# Side-chain preferences of a minibinder against a histidine phosphatase family protein

The target was a histidine phosphatase family protein from Oscillospiraceae, possibly a single domain of it, with the sequence: MKRIITLQHCQSEQHINGMMGGWNDWELTKLGFEQARRIGERLGAELKGQSVKIYSSDLKRAAHTAAPLAERLGVEVEYRKELREKNFGPAVMGKSQEWYREHCDNFGDNIDERCMPGAETKREIYERLMPLCEEMLGRPEDTLVLVSHGGALSVWNVVWLGLPPEVMNTCGIFGKAGTVGEFNIYEGWERRIVRAGDLSYIRD

The starting design was a 73-residue minibinder with the sequence: SDELGLTKDEIMDILVEATKVFLKNDSVELGKEVIKELVAADPNATDASYELILKEFDRAVAYERGEDEFAHQ

A model of the two together, with the target as the first chain:
Amino acid sequence: MKRIITLQHCQSEQHINGMMGGWNDWELTKLGFEQARRIGERLGAELKGQSVKIYSSDLKRAAHTAAPLAERLGVEVEYRKELREKNFGPAVMGKSQEWYREHCDNFGDNIDERCMPGAETKREIYERLMPLCEEMLGRPEDTLVLVSHGGALSVWNVVWLGLPPEVMNTCGIFGKAGTVGEFNIYEGWERRIVRAGDLSYIRD
Amino acid sequence: SDELGLTKDEIMDILVEATKVFLKNDSVELGKEVIKELVAADPNATDASYELILKEFDRAVAYERGEDEFAHQ
Repeated sequence: MKRIITLQHCQSEQHINGMMGGWNDWELTKLGFEQARRIGERLGAELKGQSVKIYSSDLKRAAHTAAPLAERLGVEVEYRKELREKNFGPAVMGKSQEWYREHCDNFGDNIDERCMPGAETKREIYERLMPLCEEMLGRPEDTLVLVSHGGALSVWNVVWLGLPPEVMNTCGIFGKAGTVGEFNIYEGWERRIVRAGDLSYIRD
Repeated sequence: SDELGLTKDEIMDILVEATKVFLKNDSVELGKEVIKELVAADPNATDASYELILKEFDRAVAYERGEDEFAHQ
């Protein structure tokens, strides 16, 4: 592969309605679908003529963000649970953000702590993304596209740079709905983040 | 609900339009003017639905500005 492009899912219902995200399977909003269509048009035009493989979280908001791009390029999406958002544990299913604030054991200040019983730690997200990163480094396509979530992609940035997961105790690189990131390996050795926080695909 | 007078889908539609205006213009005030106009135009809208839409719009604004602790989920 020559580069990796990340795509953070577009605006979804939990961004608006005050409910917890994570593994709650919220849909894109009407605006989110328009953003996804726009990304498919613009990014699809840039990638036309390249060999492209698309990986996506299987959660609806990610899958439906990927769909317009996949359709335009004529490629199938490979769904990967490794690209899901953080799992906040079974007690969070169907709960509001307000409920979560009242019941959360911690907010994840430490990468080895769980916010709720059965929740993932940030270290566990790092560990599930590492094998996927190694798989992608071996792919023959020109461009790999990863469609995922803000929390998971913040961990992906650390995995890509080969940084120890402990750096996430004090820092992170985060995007917003519809953010595009770009990653490559300069001259076969230097892993680079070429773009972060690029919202130009959903804006005028 | 009966107190709201609008369905969940109708409320979401108003929020989506207000959010579009907010994002395009970087203006919370213009987004709130859209809410006011759309609520005033709907005979089924109530004070309760207006207050709910404003509360949810404030949440959407906080999300887009990175001020919401859940913004990255």

The site spanned several patches of the target. Helix 1 of the binder lay against target I16, K30, L31 and E34, while helix 3 met target H15, I16, G18, K176 and A177. The binder's C-terminal loop reached target M20 and the helix bearing Q97, Y100 and R101, then ended among the loops carrying F88, G151 and F174. All structures and outcomes described here were computed, and none was measured experimentally.

## Helix 1 and the C-terminal loop

The first candidate carried V16E in binder helix 1, and predicted binding was weaker than for the starting design. Valine had rested against target K30 and L31, whereas the glutamate variant could not be placed with confidence. A carboxylate was probably a poor partner for leucine and the aliphatic stem of lysine, despite the positive charge nearby.

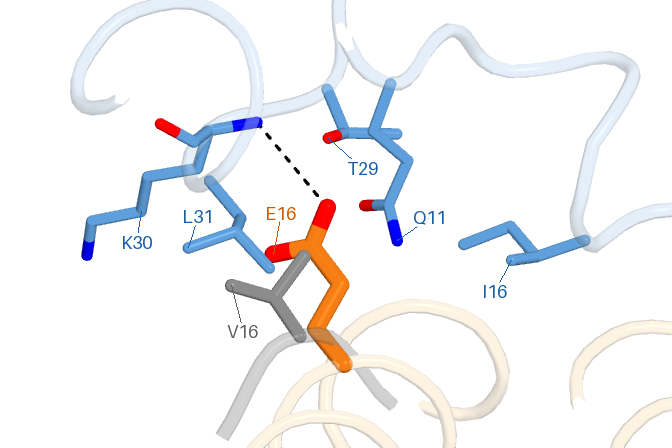
V16E beside target K30 and L31, with the old side chain in gray, the new one in orange and target residues in blue. Each close-up shows one of several predicted models, with close polar atoms joined by dashes; the text goes by what most predictions agree on, which may be fewer bonds.

With H72F, in the binder's C-terminal loop, the modelled interaction got stronger. Histidine had touched target F174 and formed hydrogen bonds with the backbone of G151 and G175. Phenylalanine settled instead among target E85, K86, F88, K122 and G151. Binder A71 took up contact with F174, and binder Q73 left F88 for Q14 and a backbone hydrogen bond with E85. The gain may have come from the nonpolar ring, the rearranged loop or both. This candidate became the running best.

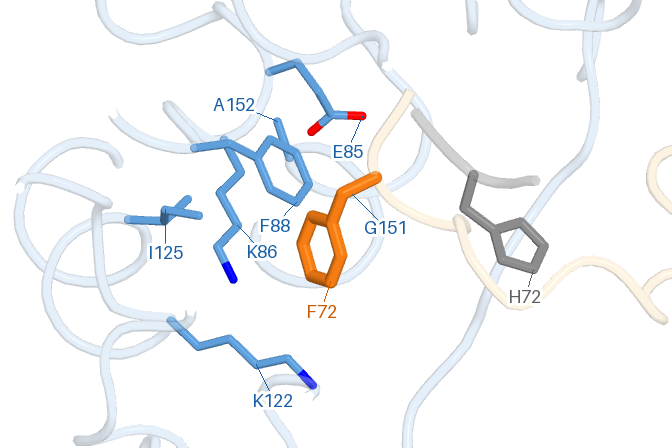
H72F among target E85, K86, F88, K122 and G151, with the old binder laid onto the new pose.

R59P, in binder helix 3, made the design far less likely to bind, by the model. Arginine had leaned on target G18, and no reliable arrangement emerged with proline. Because proline lacks an amide hydrogen and restricts the backbone, it probably distorted the helix.

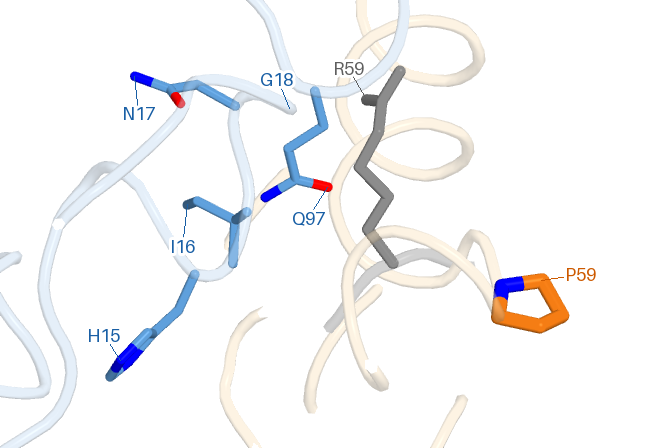
R59P near target I16, N17 and G18, with the variant laid onto the earlier design's pose.

F72Y added a hydroxyl to the ring in the binder's loop and weakened predicted binding. Tyrosine left target E85, K86, F88 and K122 to lie against G150, F174 and G175, its backbone hydrogen bonding to those of G150 and G151. Binder Q73 gained hydrogen bonds to the backbone of target G21 and G22, but packing was lost between binder E69 and target R101 and between binder A71 and target F174. Since phenylalanine outranked both histidine and tyrosine, the position seemed to prefer a ring without polar groups.

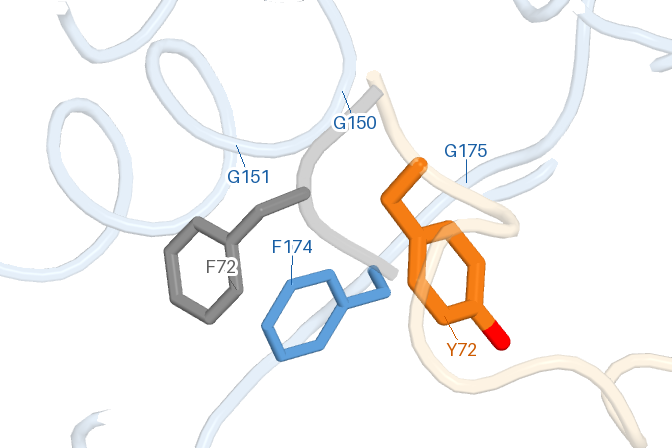
F72Y beside target G150, G151, F174 and G175, with the old binder laid onto the new pose.

## Helix 3 along target I16, G18 and K176

Reversing a charge in the binder with R59E left predicted binding about the same, and the change was not kept. Where arginine had lain against target G18, glutamate only grazed G18 and R101, and binder T19 gained a hydrogen bond to target Q11. This tolerance suggested that proline's penalty had come from its backbone rather than from the loss of positive charge.

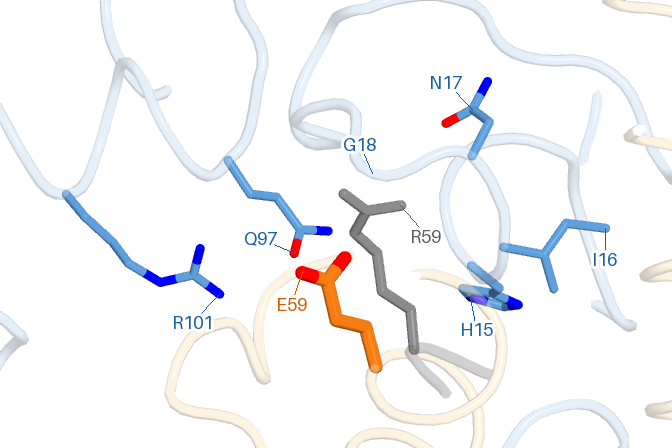
R59E with target I16, G18 and R101.

The modelled interaction got weaker with A60M, one position along the binder helix. Alanine and methionine both contacted target I16, and binder V16 gained contact with target K30. These contacts did not explain the decline, although room for a long side chain may have been limited.

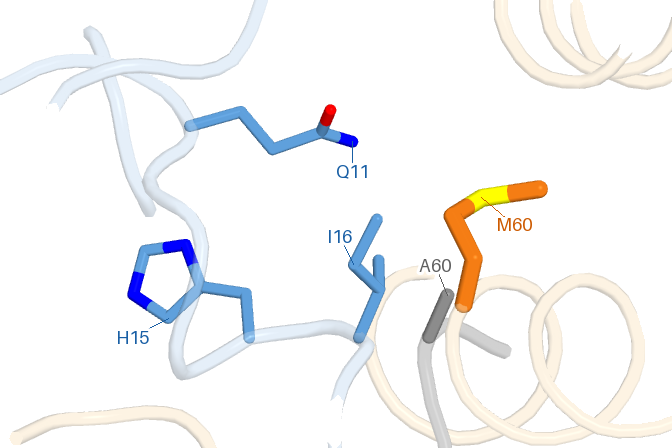
A60M facing target Q11, H15 and I16.

The candidate bearing E64R had much weaker predicted binding. The backbone of binder E64 had hydrogen bonded to target K176, but the placement of the arginine variant was uncertain. Repulsion between the new positive charge and that lysine was a plausible cause.

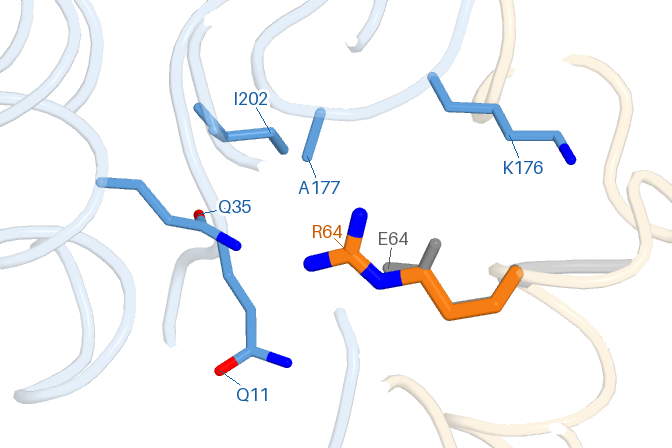
E64R near target K176 and A177, with the variant laid onto the earlier design's pose.

## Helices 1 and 3 around target Q11, K30 and K176

T19Q, in binder helix 1, made the design far more likely to bind, by the model. Glutamine preserved threonine's contact with target L31 and added a hydrogen bond to target Q11, presumably helped by its longer reach. Further along the helix, binder K8 and D9 formed salt bridges with target E13 and K30 respectively, and binder V16 gained contact with K30. The whole helix thus appeared better seated, and T19Q joined H72F in the running best.

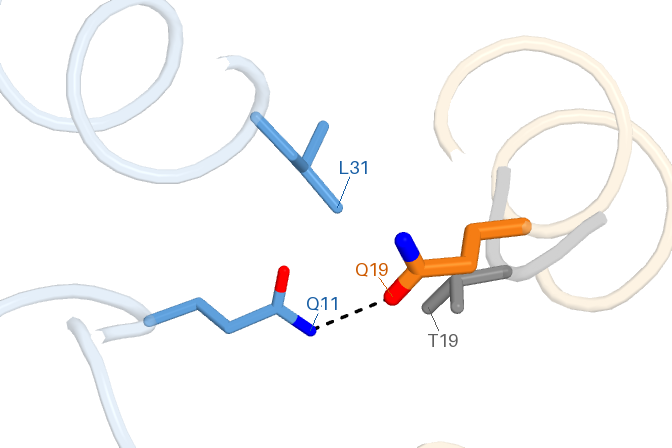
T19Q beside target Q11 and L31.

Predicted binding fell sharply with A60K in binder helix 3. Alanine had only brushed target Q11, H15 and I16, and lysine gave no dependable model of the complex. Taken with A60M, this pointed to a tight space in which bulk was costly and charged bulk perhaps more so.

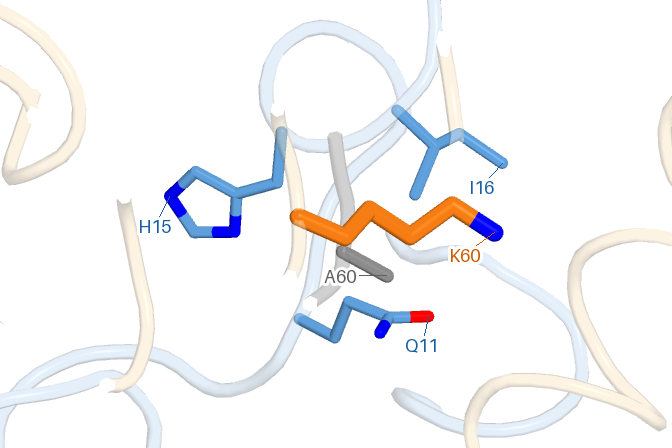
A60K facing target Q11, H15 and I16.

E64Q weakened the modelled interaction. In the running best, binder E64 now formed salt bridges with target K176 and R203 as well as its backbone hydrogen bond to K176. Glutamine kept only the backbone bond, and binder Q73 lost its hydrogen bond to target E85. As glutamine is close to glutamate in size, the missing negative charge was the likely cause, in keeping with the larger penalty for arginine.

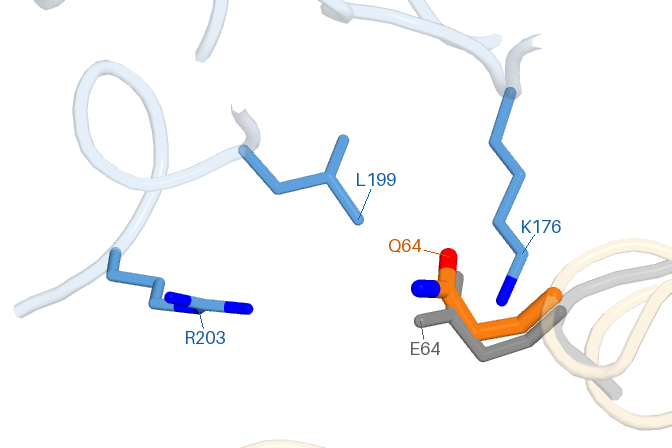
E64Q with target K176 and R203.

For M12Q, in binder helix 1, predicted binding was stronger. Methionine had lain against target I16 and K30. Glutamine gave up I16 but stayed against K30 and hydrogen bonded to its backbone, an interaction that apparently outweighed the lost nonpolar contact. The running best now carried M12Q/T19Q/H72F.

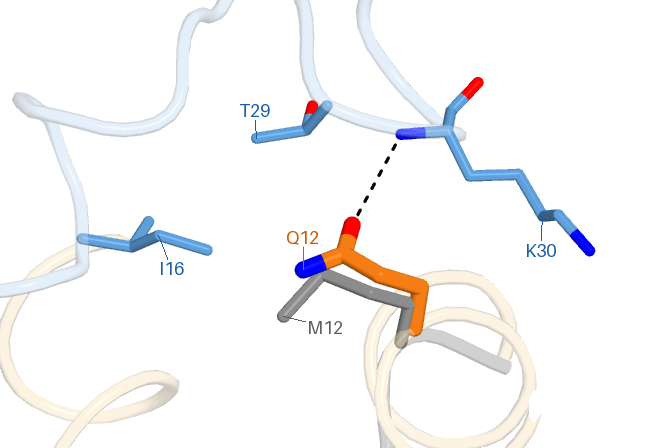
M12Q beside target I16, T29 and K30.

## The loop against target Y100 and R101

F70Y, in the binder's loop, made no appreciable difference to predicted binding. Phenylalanine had nestled against target M20, Q97, Y100 and R101. Tyrosine lost M20 and added a hydrogen bond to R101, while binder Q73 lost its packing against target G21 and its hydrogen bond to E85. Gains and losses may have cancelled, and F70 was retained.

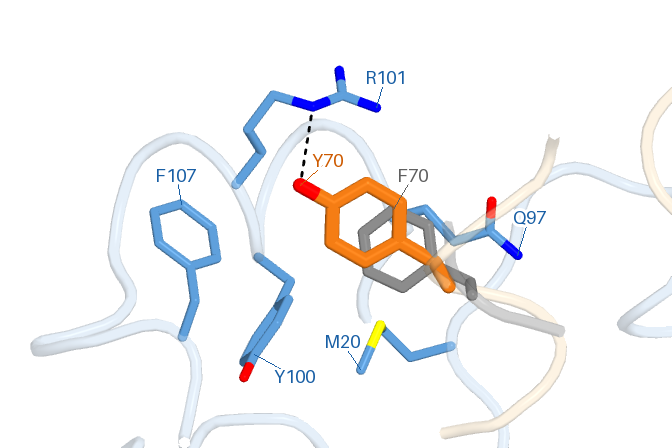
F70Y among target M20, Q97, Y100 and R101.

The F70I candidate was about as likely to bind as the running best, by the model, and was not carried forward. Isoleucine reached the same target residues as phenylalanine. Binder E69 lost its salt bridge with target R101, and binder F72 lost the contacts it had by then made with target G150 and F174. The patch therefore seemed to accept hydrophobic bulk whether aromatic or aliphatic.

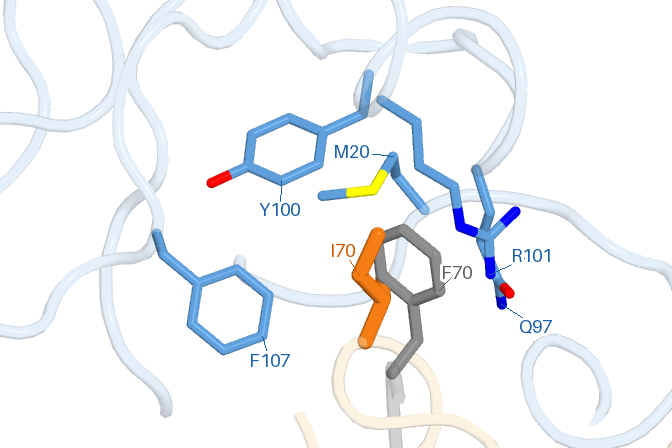
F70I among target M20, Q97, Y100 and R101.

## The helical faces beside target I16

The modelled interaction was essentially unchanged by E56R in binder helix 3, so glutamate stayed. Both side chains rested on target I16, although in the variant binder R59 lost a hydrogen bond to that residue's backbone. The contact at position 56 probably relied on the aliphatic stem, with little regard for charge.

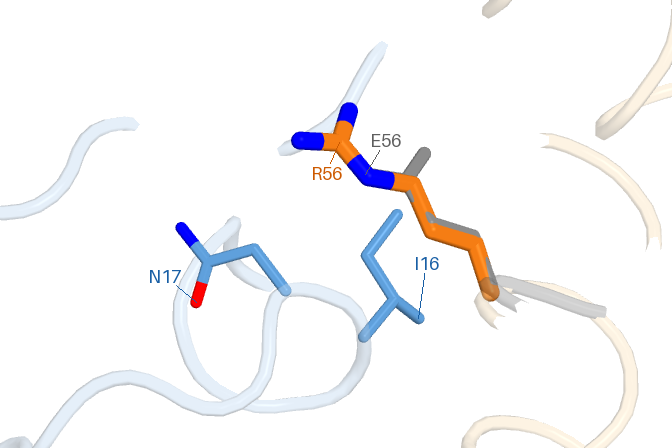
E56R next to target I16 and N17.

L15Y, in binder helix 1, left predicted binding far weaker. Leucine had scarcely reached target I16, whereas tyrosine made fuller contact. In the loop, binder F72 gained target G175, but binder Q73 lost its contacts with target M20, G21 and E85. The larger ring may have shifted the binder, though its local contacts did not account for so large a penalty.

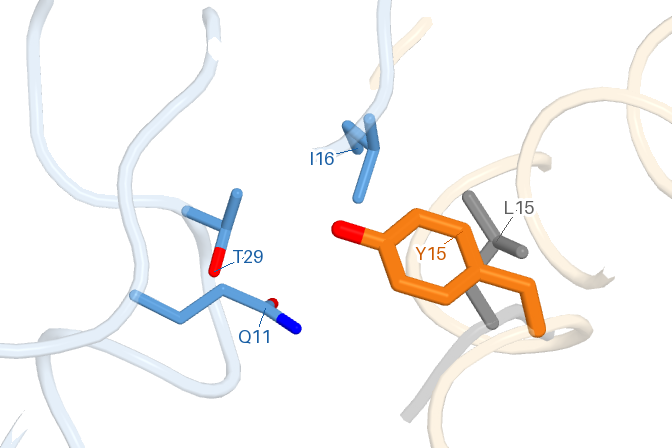
L15Y near target Q11, I16 and T29.

## The interface as a whole

The best design overall carried M12Q/T19Q/H72F. Its interface was modelled with confidence, and its predicted binding was far stronger than that of the starting design.

Its sequence was: SDELGLTKDEIQDILVEAQKVFLKNDSVELGKEVIKELVAADPNATDASYELILKEFDRAVAYERGEDEFAFQ

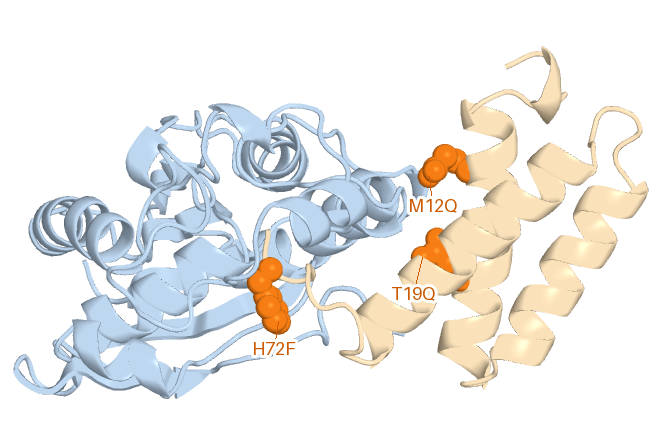
The whole final complex, with the target in pale blue, the binder in pale orange and the M12Q/T19Q/H72F side chains as orange spheres.

On binder helix 1, the predictions favored a compact nonpolar V16 against target K30 and L31, flanked by glutamines at positions 12 and 19 that hydrogen bonded to the target's K30 backbone and to Q11. Binder K8, D9, D13 and K20 supplied salt bridges, though these positions were not varied. On helix 3, the predictions favored a small residue at 60 and an acidic one at 64, facing target K176 and R203, beside the untested binder Y63. In the loop, they favored phenylalanine at 72 over more polar rings, although its exact partners varied between models, and accepted phenylalanine, tyrosine or isoleucine at 70.

Binder positions 56 and 59 tolerated either charge. The features to avoid, by the model, were a carboxylate at 16, a bulky ring at 15, proline at 59, long side chains at 60, and removal or reversal of the negative charge at 64.